# Shaping a nanobody against the RimM PRC barrel

The starting design was a 120-residue nanobody that set all three CDR loops against the PRC barrel domain of ribosome maturation factor RimM from Burkholderia thailandensis. All structures and binding outcomes here were predicted by computation, not measured.

Target sequence: ADEFYWVDLIGLDVVNEAGVALGKVADMIDNGVHSIMRVEYPATGKDGRPTTGERLIPFVGVYVKAVEQAAGRIVVDWEADY

Starting binder: QVQLQESGGGLVQPGGSLRLSCAASGLTSSNYIWSWYRQAPGKERELVATTYSRKDPDQYADSVKGRFTISRDNAKNTVSLQMNSLKPEDTAVYYCNLETFRGSYYDNYWGQGTQVTVSS

Structure prediction before any mutation:
Amino acid sequence: ADEFYWVDLIGLDVVNEAGVALGKVADMIDNGVHSIMRVEYPATGKDGRPTTGERLIPFVGVYVKAVEQAAGRIVVDWEADY
Amino acid sequence: QVQLQESGGGLVQPGGSLRLSCAASGLTSSNYIWSWYRQAPGKERELVATTYSRKDPDQYADSVKGRFTISRDNAKNTVSLQMNSLKPEDTAVYYCNLETFRGSYYDNYWGQGTQVTVSS
């Protein structure tokens, strides 16, 4: 089985299986049960100015379908509105 | 917020069966992971089974495959663990675990545990 260090995941692009960009891995969180990717994406604030949105995506094989390190991306079964 | 209540533990002879249940009150997320864990005295807590809010296959520890079945009832916000062909090594406190995901929010809930004892 493939194993990945957290440092190797930071900065990778996260896309879903439909090709929708979900953001970049900014950090990894250990919750005692699963590793969780904290994914940041460009968003628009209430004042109309750029801000940063955040998604928490569990790093488990049901949701993480591929880690393509050479391509700089992680493919997930996840939706932007989750 | 979400509160978990386990039930269904007890004393059973080897080869017997038990059904554990865990009910969640206050669950509002559509993205969640239910798991059952167990811990025997003097041992580390171990994952037993996992079910997802999706149609993906349930997952089991090798030691319980073919004997245990995890299932969920979304209408009642419950998860169950059917335990068949029980062995003395299945003796442990069983805990239900619920993880919920919504946008930038993550929550991790644990039940209080229910004792399962398999003994002659």

Numbering is sequential along each chain, rather than following an antibody scheme.

In CDR3, F101 lay against target I36, P58 and W78, while G103 formed backbone hydrogen bonds with target L56 and Y82. Binder E99 hydrogen-bonded to target N31 and H34. In CDR1, the binder's own N31 met target W78 and Y82, and I33 touched target H34, P58 and Y63. CDR2 covered target V62 and made salt bridges to target K65 and D77.

Each trial mutated the best design so far, called the template.

## 1. Y52G, D56S and N97P

Binder Y52 and D56 touched target V62, with D56 also near target K65 and D77; N97 grazed target V33. The variant was predicted to perform on par with the template, which was retained. S56 hydrogen-bonded to target V62, K65 and D77, perhaps offsetting the lost ring.

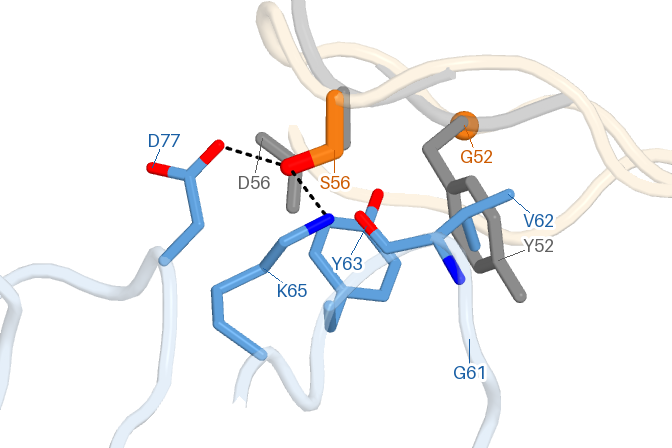
D56S and Y52G near target V62, K65 and D77 (blue), with the old binder laid onto the new pose, old side chains gray and new ones orange. Here and below, any dashes link polar atoms that lie close in one sampled model; the text counts only contacts that most of the models share.

## 2. Y106Q

In CDR3, Y106 hydrogen-bonded to target N31 and rested against I36. The mutation made the binder stickier in the prediction and was carried forward. Glutamine kept both contacts and added target L56, suggesting that a flexible polar side chain fitted well here.

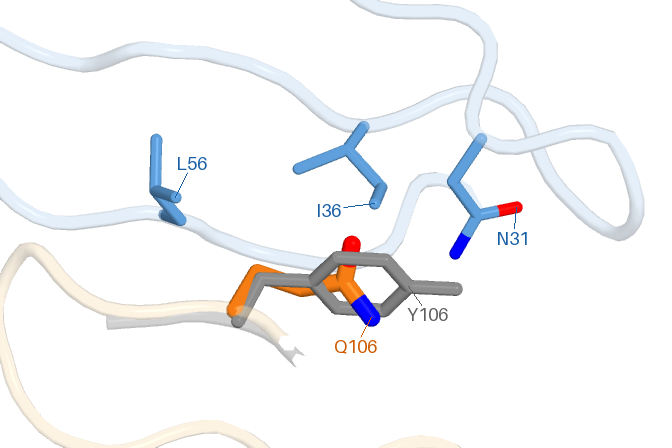
Y106Q beside target N31, I36 and L56.

## 3. I33N, F101G and G103Y

Binder I33 and F101 flanked target P58, and G103 paired with the target backbone. With these mutations, predicted binding appeared greatly diminished, and they were dropped. No reliable pose emerged. Lost hydrophobic packing or crowding at position 103 could have been responsible.

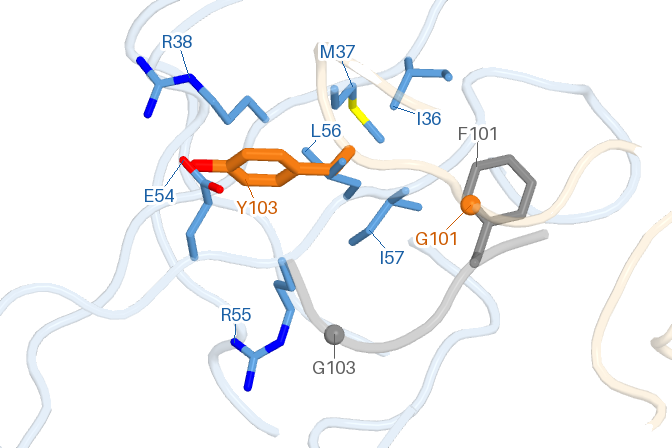
G103Y and F101G laid onto the earlier pose, near target I36, E54 and L56.

## 4. D56E

In this template, D56 of CDR2 only brushed target V62. The variant was predicted to perform worse and was set aside. E56 nevertheless lay against target V62 and formed a salt bridge with K65. Binder K55 lost its own bridge to target D77, which may have outweighed those gains.

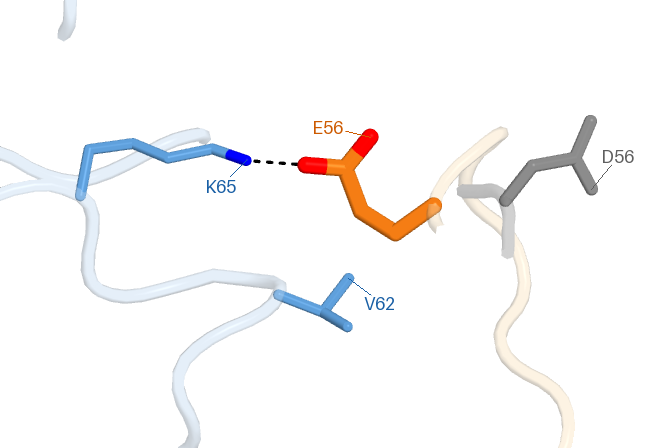
D56E beside target V62 and K65.

## 5. D56E, S104N and Q106V

Binder D56 skimmed target V62, S104 touched target E54, and Q106 hydrogen-bonded to target N31. The mutations left the modelled binder far less sticky and were discarded. Its placement was uncertain. Valine cannot make glutamine's side-chain hydrogen bond, although that loss was not tested alone.

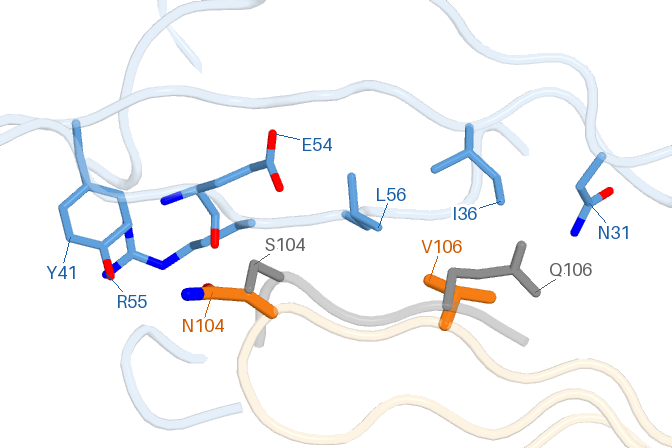
Q106V and S104N with target N31, I36, E54 and L56.

## 6. G103V

Binder G103 joined CDR3 to the backbone of target L56 and Y82. With valine there, computed binding fell sharply, and glycine stayed. The variant had no dependable pose. A branched side chain probably hindered the close approach or loop shape needed for backbone pairing.

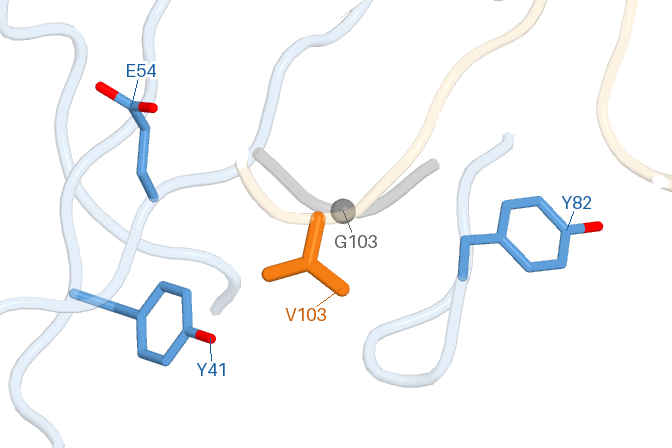
G103V with target Y41, E54 and Y82.

## 7. F101P

Binder F101 covered the hydrophobic patch of target I36, P58 and W78. The variant was predicted to perform far worse and was rejected. It could not be placed with confidence. Proline removes the aromatic ring and restricts the backbone, and either change may have unsettled CDR3.

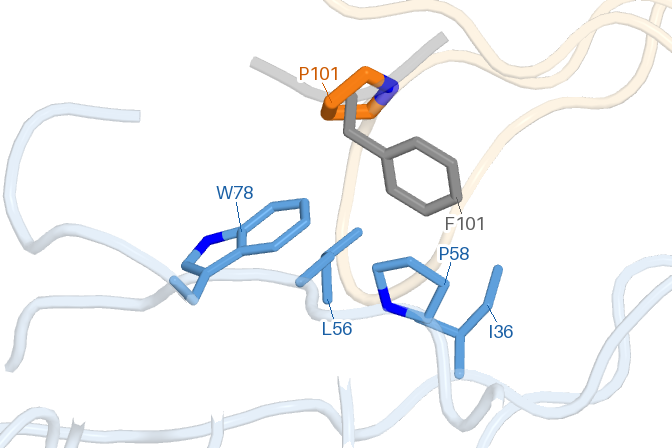
F101P laid onto the earlier pose, near target I36, P58 and W78.

## 8. P57V, Y105R and Q106Y

Binder P57 and Y105 lightly touched target V62 and L56, respectively, while Q106 met target N31, I36 and L56. The mutations made the binder no more or less sticky in the prediction, so the template stood. V57 settled against target V62, possibly compensating for the hydrogen bond and packing lost at position 106.

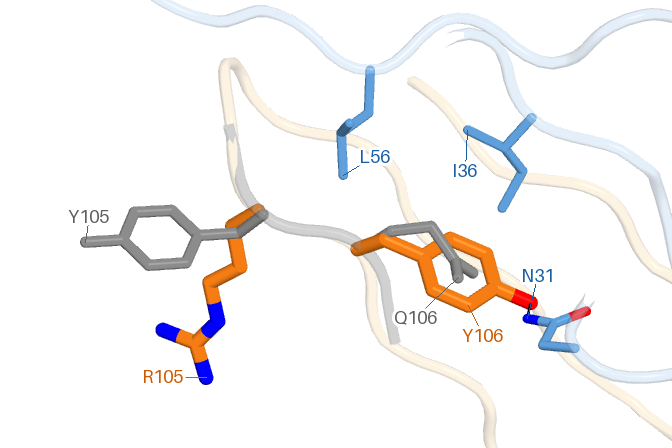
Q106Y and Y105R beside target N31, I36 and L56.

## 9. N31W, F101W and N108V

Binder N31 and F101 both touched target W78, and N108 hydrogen-bonded to the backbone of target N31. With these mutations, predicted binding was much weaker, and none was kept. No trustworthy pose remained. The tryptophans may have been too bulky, or the polar contact of N108 may have mattered.

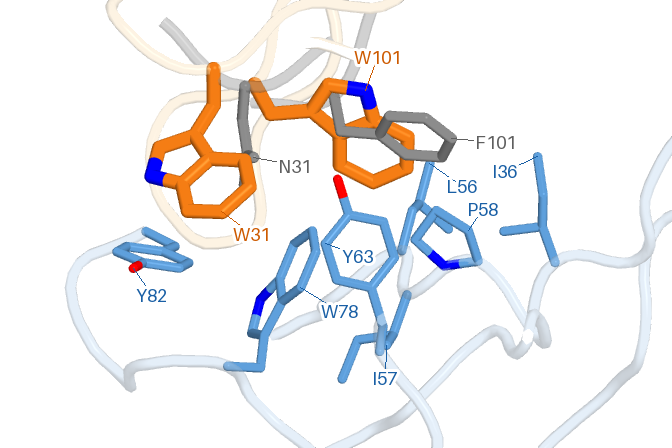
F101W and N31W with target I36, P58, W78 and Y82.

## 10. N31M, Q59S and S104N

Binder N31 lay against target W78 and Y82, Q59 grazed target V62, and S104 met target E54. In predicted performance, the variant roughly matched the template and did not replace it. M31 additionally reached target Y63 and N104 preserved the existing contact, but binder R54 and K55 lost some packing, perhaps cancelling any gain.

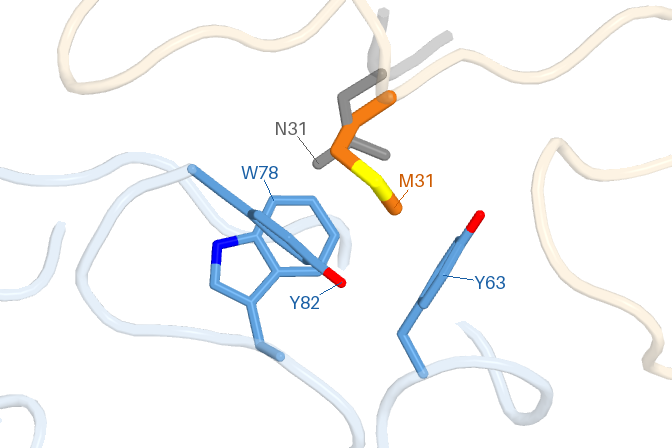
N31M beside target Y63, W78 and Y82.

## 11. N31I

In CDR1, N31 presented a polar amide to target W78 and Y82. The mutation rendered the modelled binder stickier and entered the template. I31 touched the same rings, while binder R54 shifted from target Y82 to Y63. A compact hydrophobic side chain likely suited this aromatic surface better.

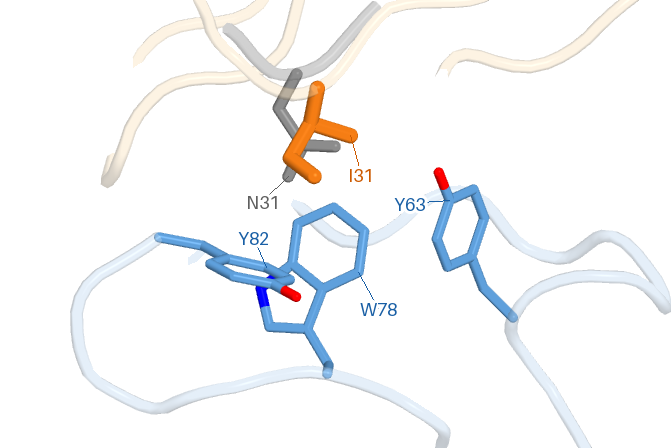
N31I beside target Y63, W78 and Y82.

## 12. E99L

In CDR3, E99 hydrogen-bonded to target N31 and H34 and leaned on V33. With leucine in its place, predicted binding appeared greatly diminished, so glutamate remained. The pose became uncertain, plausibly because leucine offered no hydrogen-bonding partner for those polar target side chains.

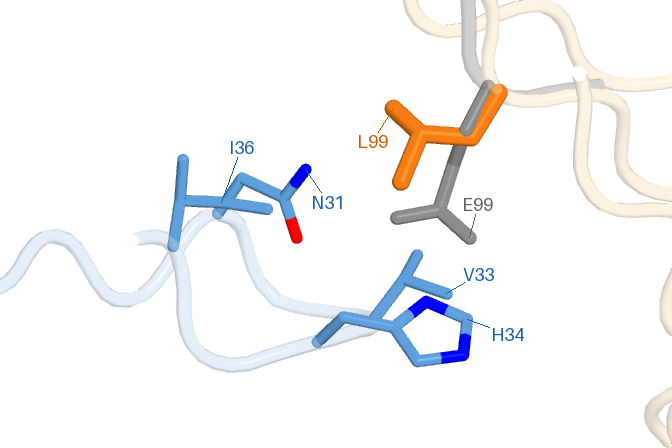
E99L with target N31, V33 and H34.

## 13. E99T, R102K and G103I

Binder E99 engaged target N31 and H34, R102 brushed target Y82, and G103 paired with the target backbone. The variant was predicted to perform far worse and was dropped. I103 preserved the backbone bonds, whereas T99 touched target H34 without either of glutamate's hydrogen bonds. Their loss was a plausible cause, though strain at position 103 could have contributed.

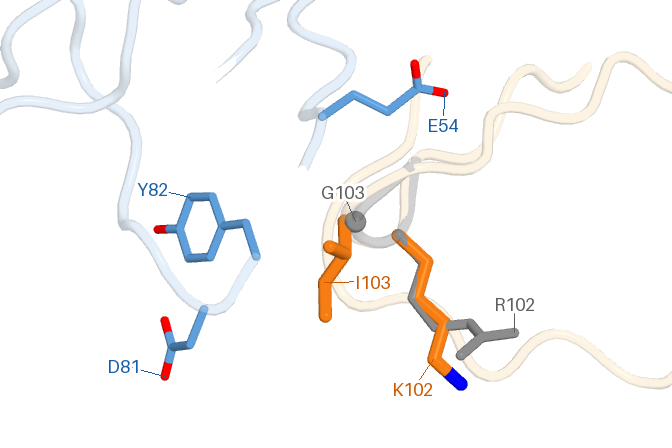
G103I and R102K near target E54, D81 and Y82.

## 14. D56E, N97L and Y105R

Binder D56 rested on target V62, while N97 and Y105 scarcely reached target V33 and L56, respectively. Together the mutations made the binder stickier in the prediction, and all were carried forward.

E56 formed a salt bridge with target K65, L97 packed against target V33, and R105 stayed peripheral. Leucine against valine is a reasonable hydrophobic match, and D56E alone had hurt an earlier template. Still, no single mutation could be credited.

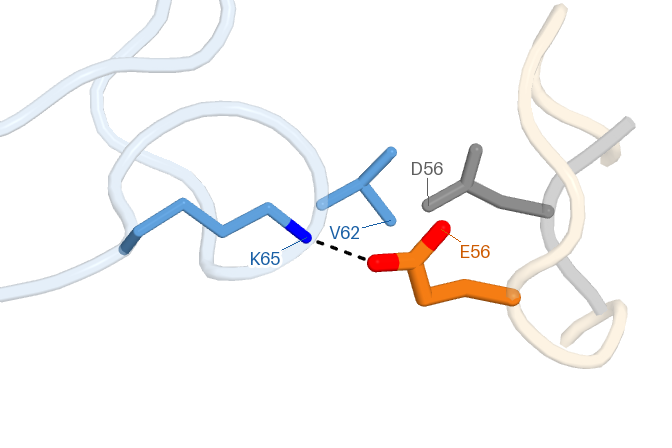
D56E beside target V62 and K65.

## 15. E99V, S104F and R105K

Binder E99 bonded to target N31 and H34, S104 touched target E54, and R105 skimmed target L56. With these mutations, computed binding dropped steeply, and the template stood. No convincing pose was found. Losing glutamate's hydrogen bonds fitted the earlier pattern, but the bulk of F104 was another possible cause.

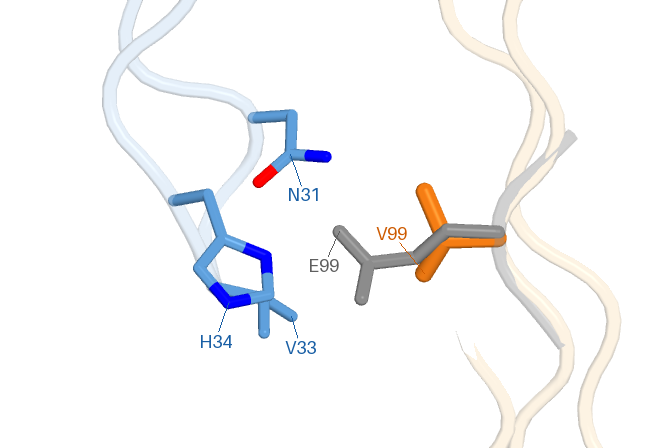
E99V laid onto the earlier pose, near target N31, V33 and H34.

## 16. Y52K

In CDR2, Y52 lay against target V62. The variant was predicted to perform far worse and was discarded. K52 gained a hydrogen bond to the backbone of target V62 and a salt bridge with D77, but also approached target K65. Since glycine had been tolerated in trial 1, alongside other mutations, the added positive charge seemed a likelier problem than the missing ring.

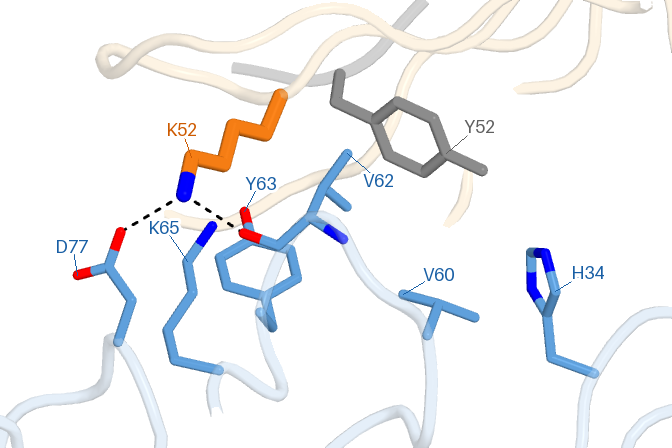
Y52K among target V62, Y63, K65 and D77.

## 17. G103D

Binder G103 made backbone hydrogen bonds with target L56 and Y82. The mutation left the modelled binder far less sticky and was rejected. D103 lost both bonds and only grazed target Y82. A side chain again seemed poorly accommodated, and repulsion from target E54 may have added to the cost.

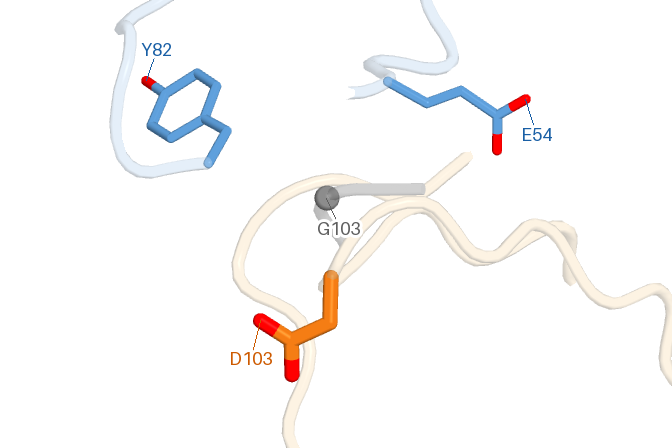
G103D near target E54 and Y82.

## 18. I33Y, L97V and N108S

Binder I33 touched target H34 and P58, L97 met target V33, and N108 hydrogen-bonded to target N31. With these mutations, predicted binding appeared much diminished, and none was retained. Y33 lost target P58, while the shorter V97 and S108 gave up their packing and hydrogen bonds, respectively. Any of these losses could have mattered.

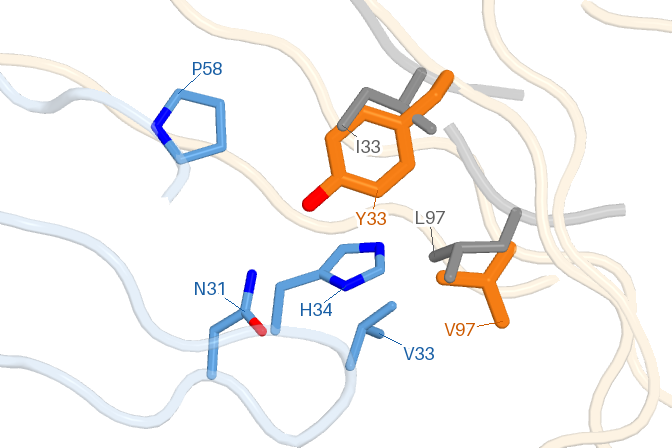
I33Y and L97V near target V33, H34 and P58.

## 19. P57V

In CDR2, P57 had no consistent contact with the target. The variant was predicted to perform about as well as the template and was not adopted. V57 reached target V62, but binder R54 lost packing against target V62, Y63 and D77, suggesting an even trade.

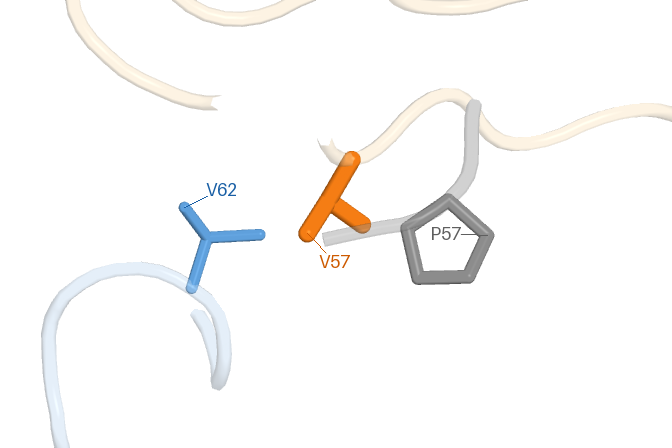
P57V beside target V62.

## The resulting design

The best design came from trial 14 and carried N31I, D56E, N97L, Y105R and Y106Q. It was predicted to bind far better than the start, with a confidently modelled interface.

Final binder: QVQLQESGGGLVQPGGSLRLSCAASGLTSSIYIWSWYRQAPGKERELVATTYSRKEPDQYADSVKGRFTISRDNAKNTVSLQMNSLKPEDTAVYYCLLETFRGSRQDNYWGQGTQVTVSS

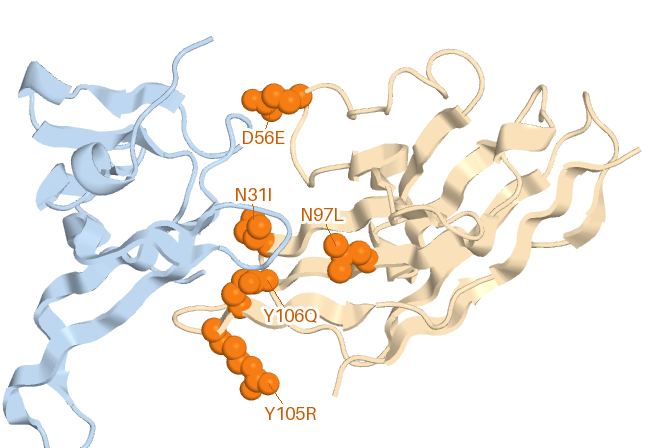
The final complex, with the target pale blue, the binder pale orange and side chains that differ from the start as orange spheres.

## What this target wants from a binder

The predictions favored an interface carried by CDR3: glutamate at 99 to hydrogen-bond with target N31 and H34, phenylalanine at 101 to cover target I36, P58 and W78, and glycine at 103 for backbone pairing with target L56 and Y82. Every variant that altered any of these fared far worse.

Around that core, they favored isoleucine at binder 31 against the target's aromatic rings and glutamine at 106 beside target N31. Leucine at 97 near target V33 and glutamate at 56 near target K65 were favored only as a set with R105. Binder I33 and N108 seemed worth preserving, though neither was mutated alone.

The predictions argued against adding a side chain at binder 103, removing the carboxylate at 99, putting proline at 101, or placing lysine at 52 near target K65. Around CDR2, a new contact or salt bridge did not by itself ensure stronger predicted binding.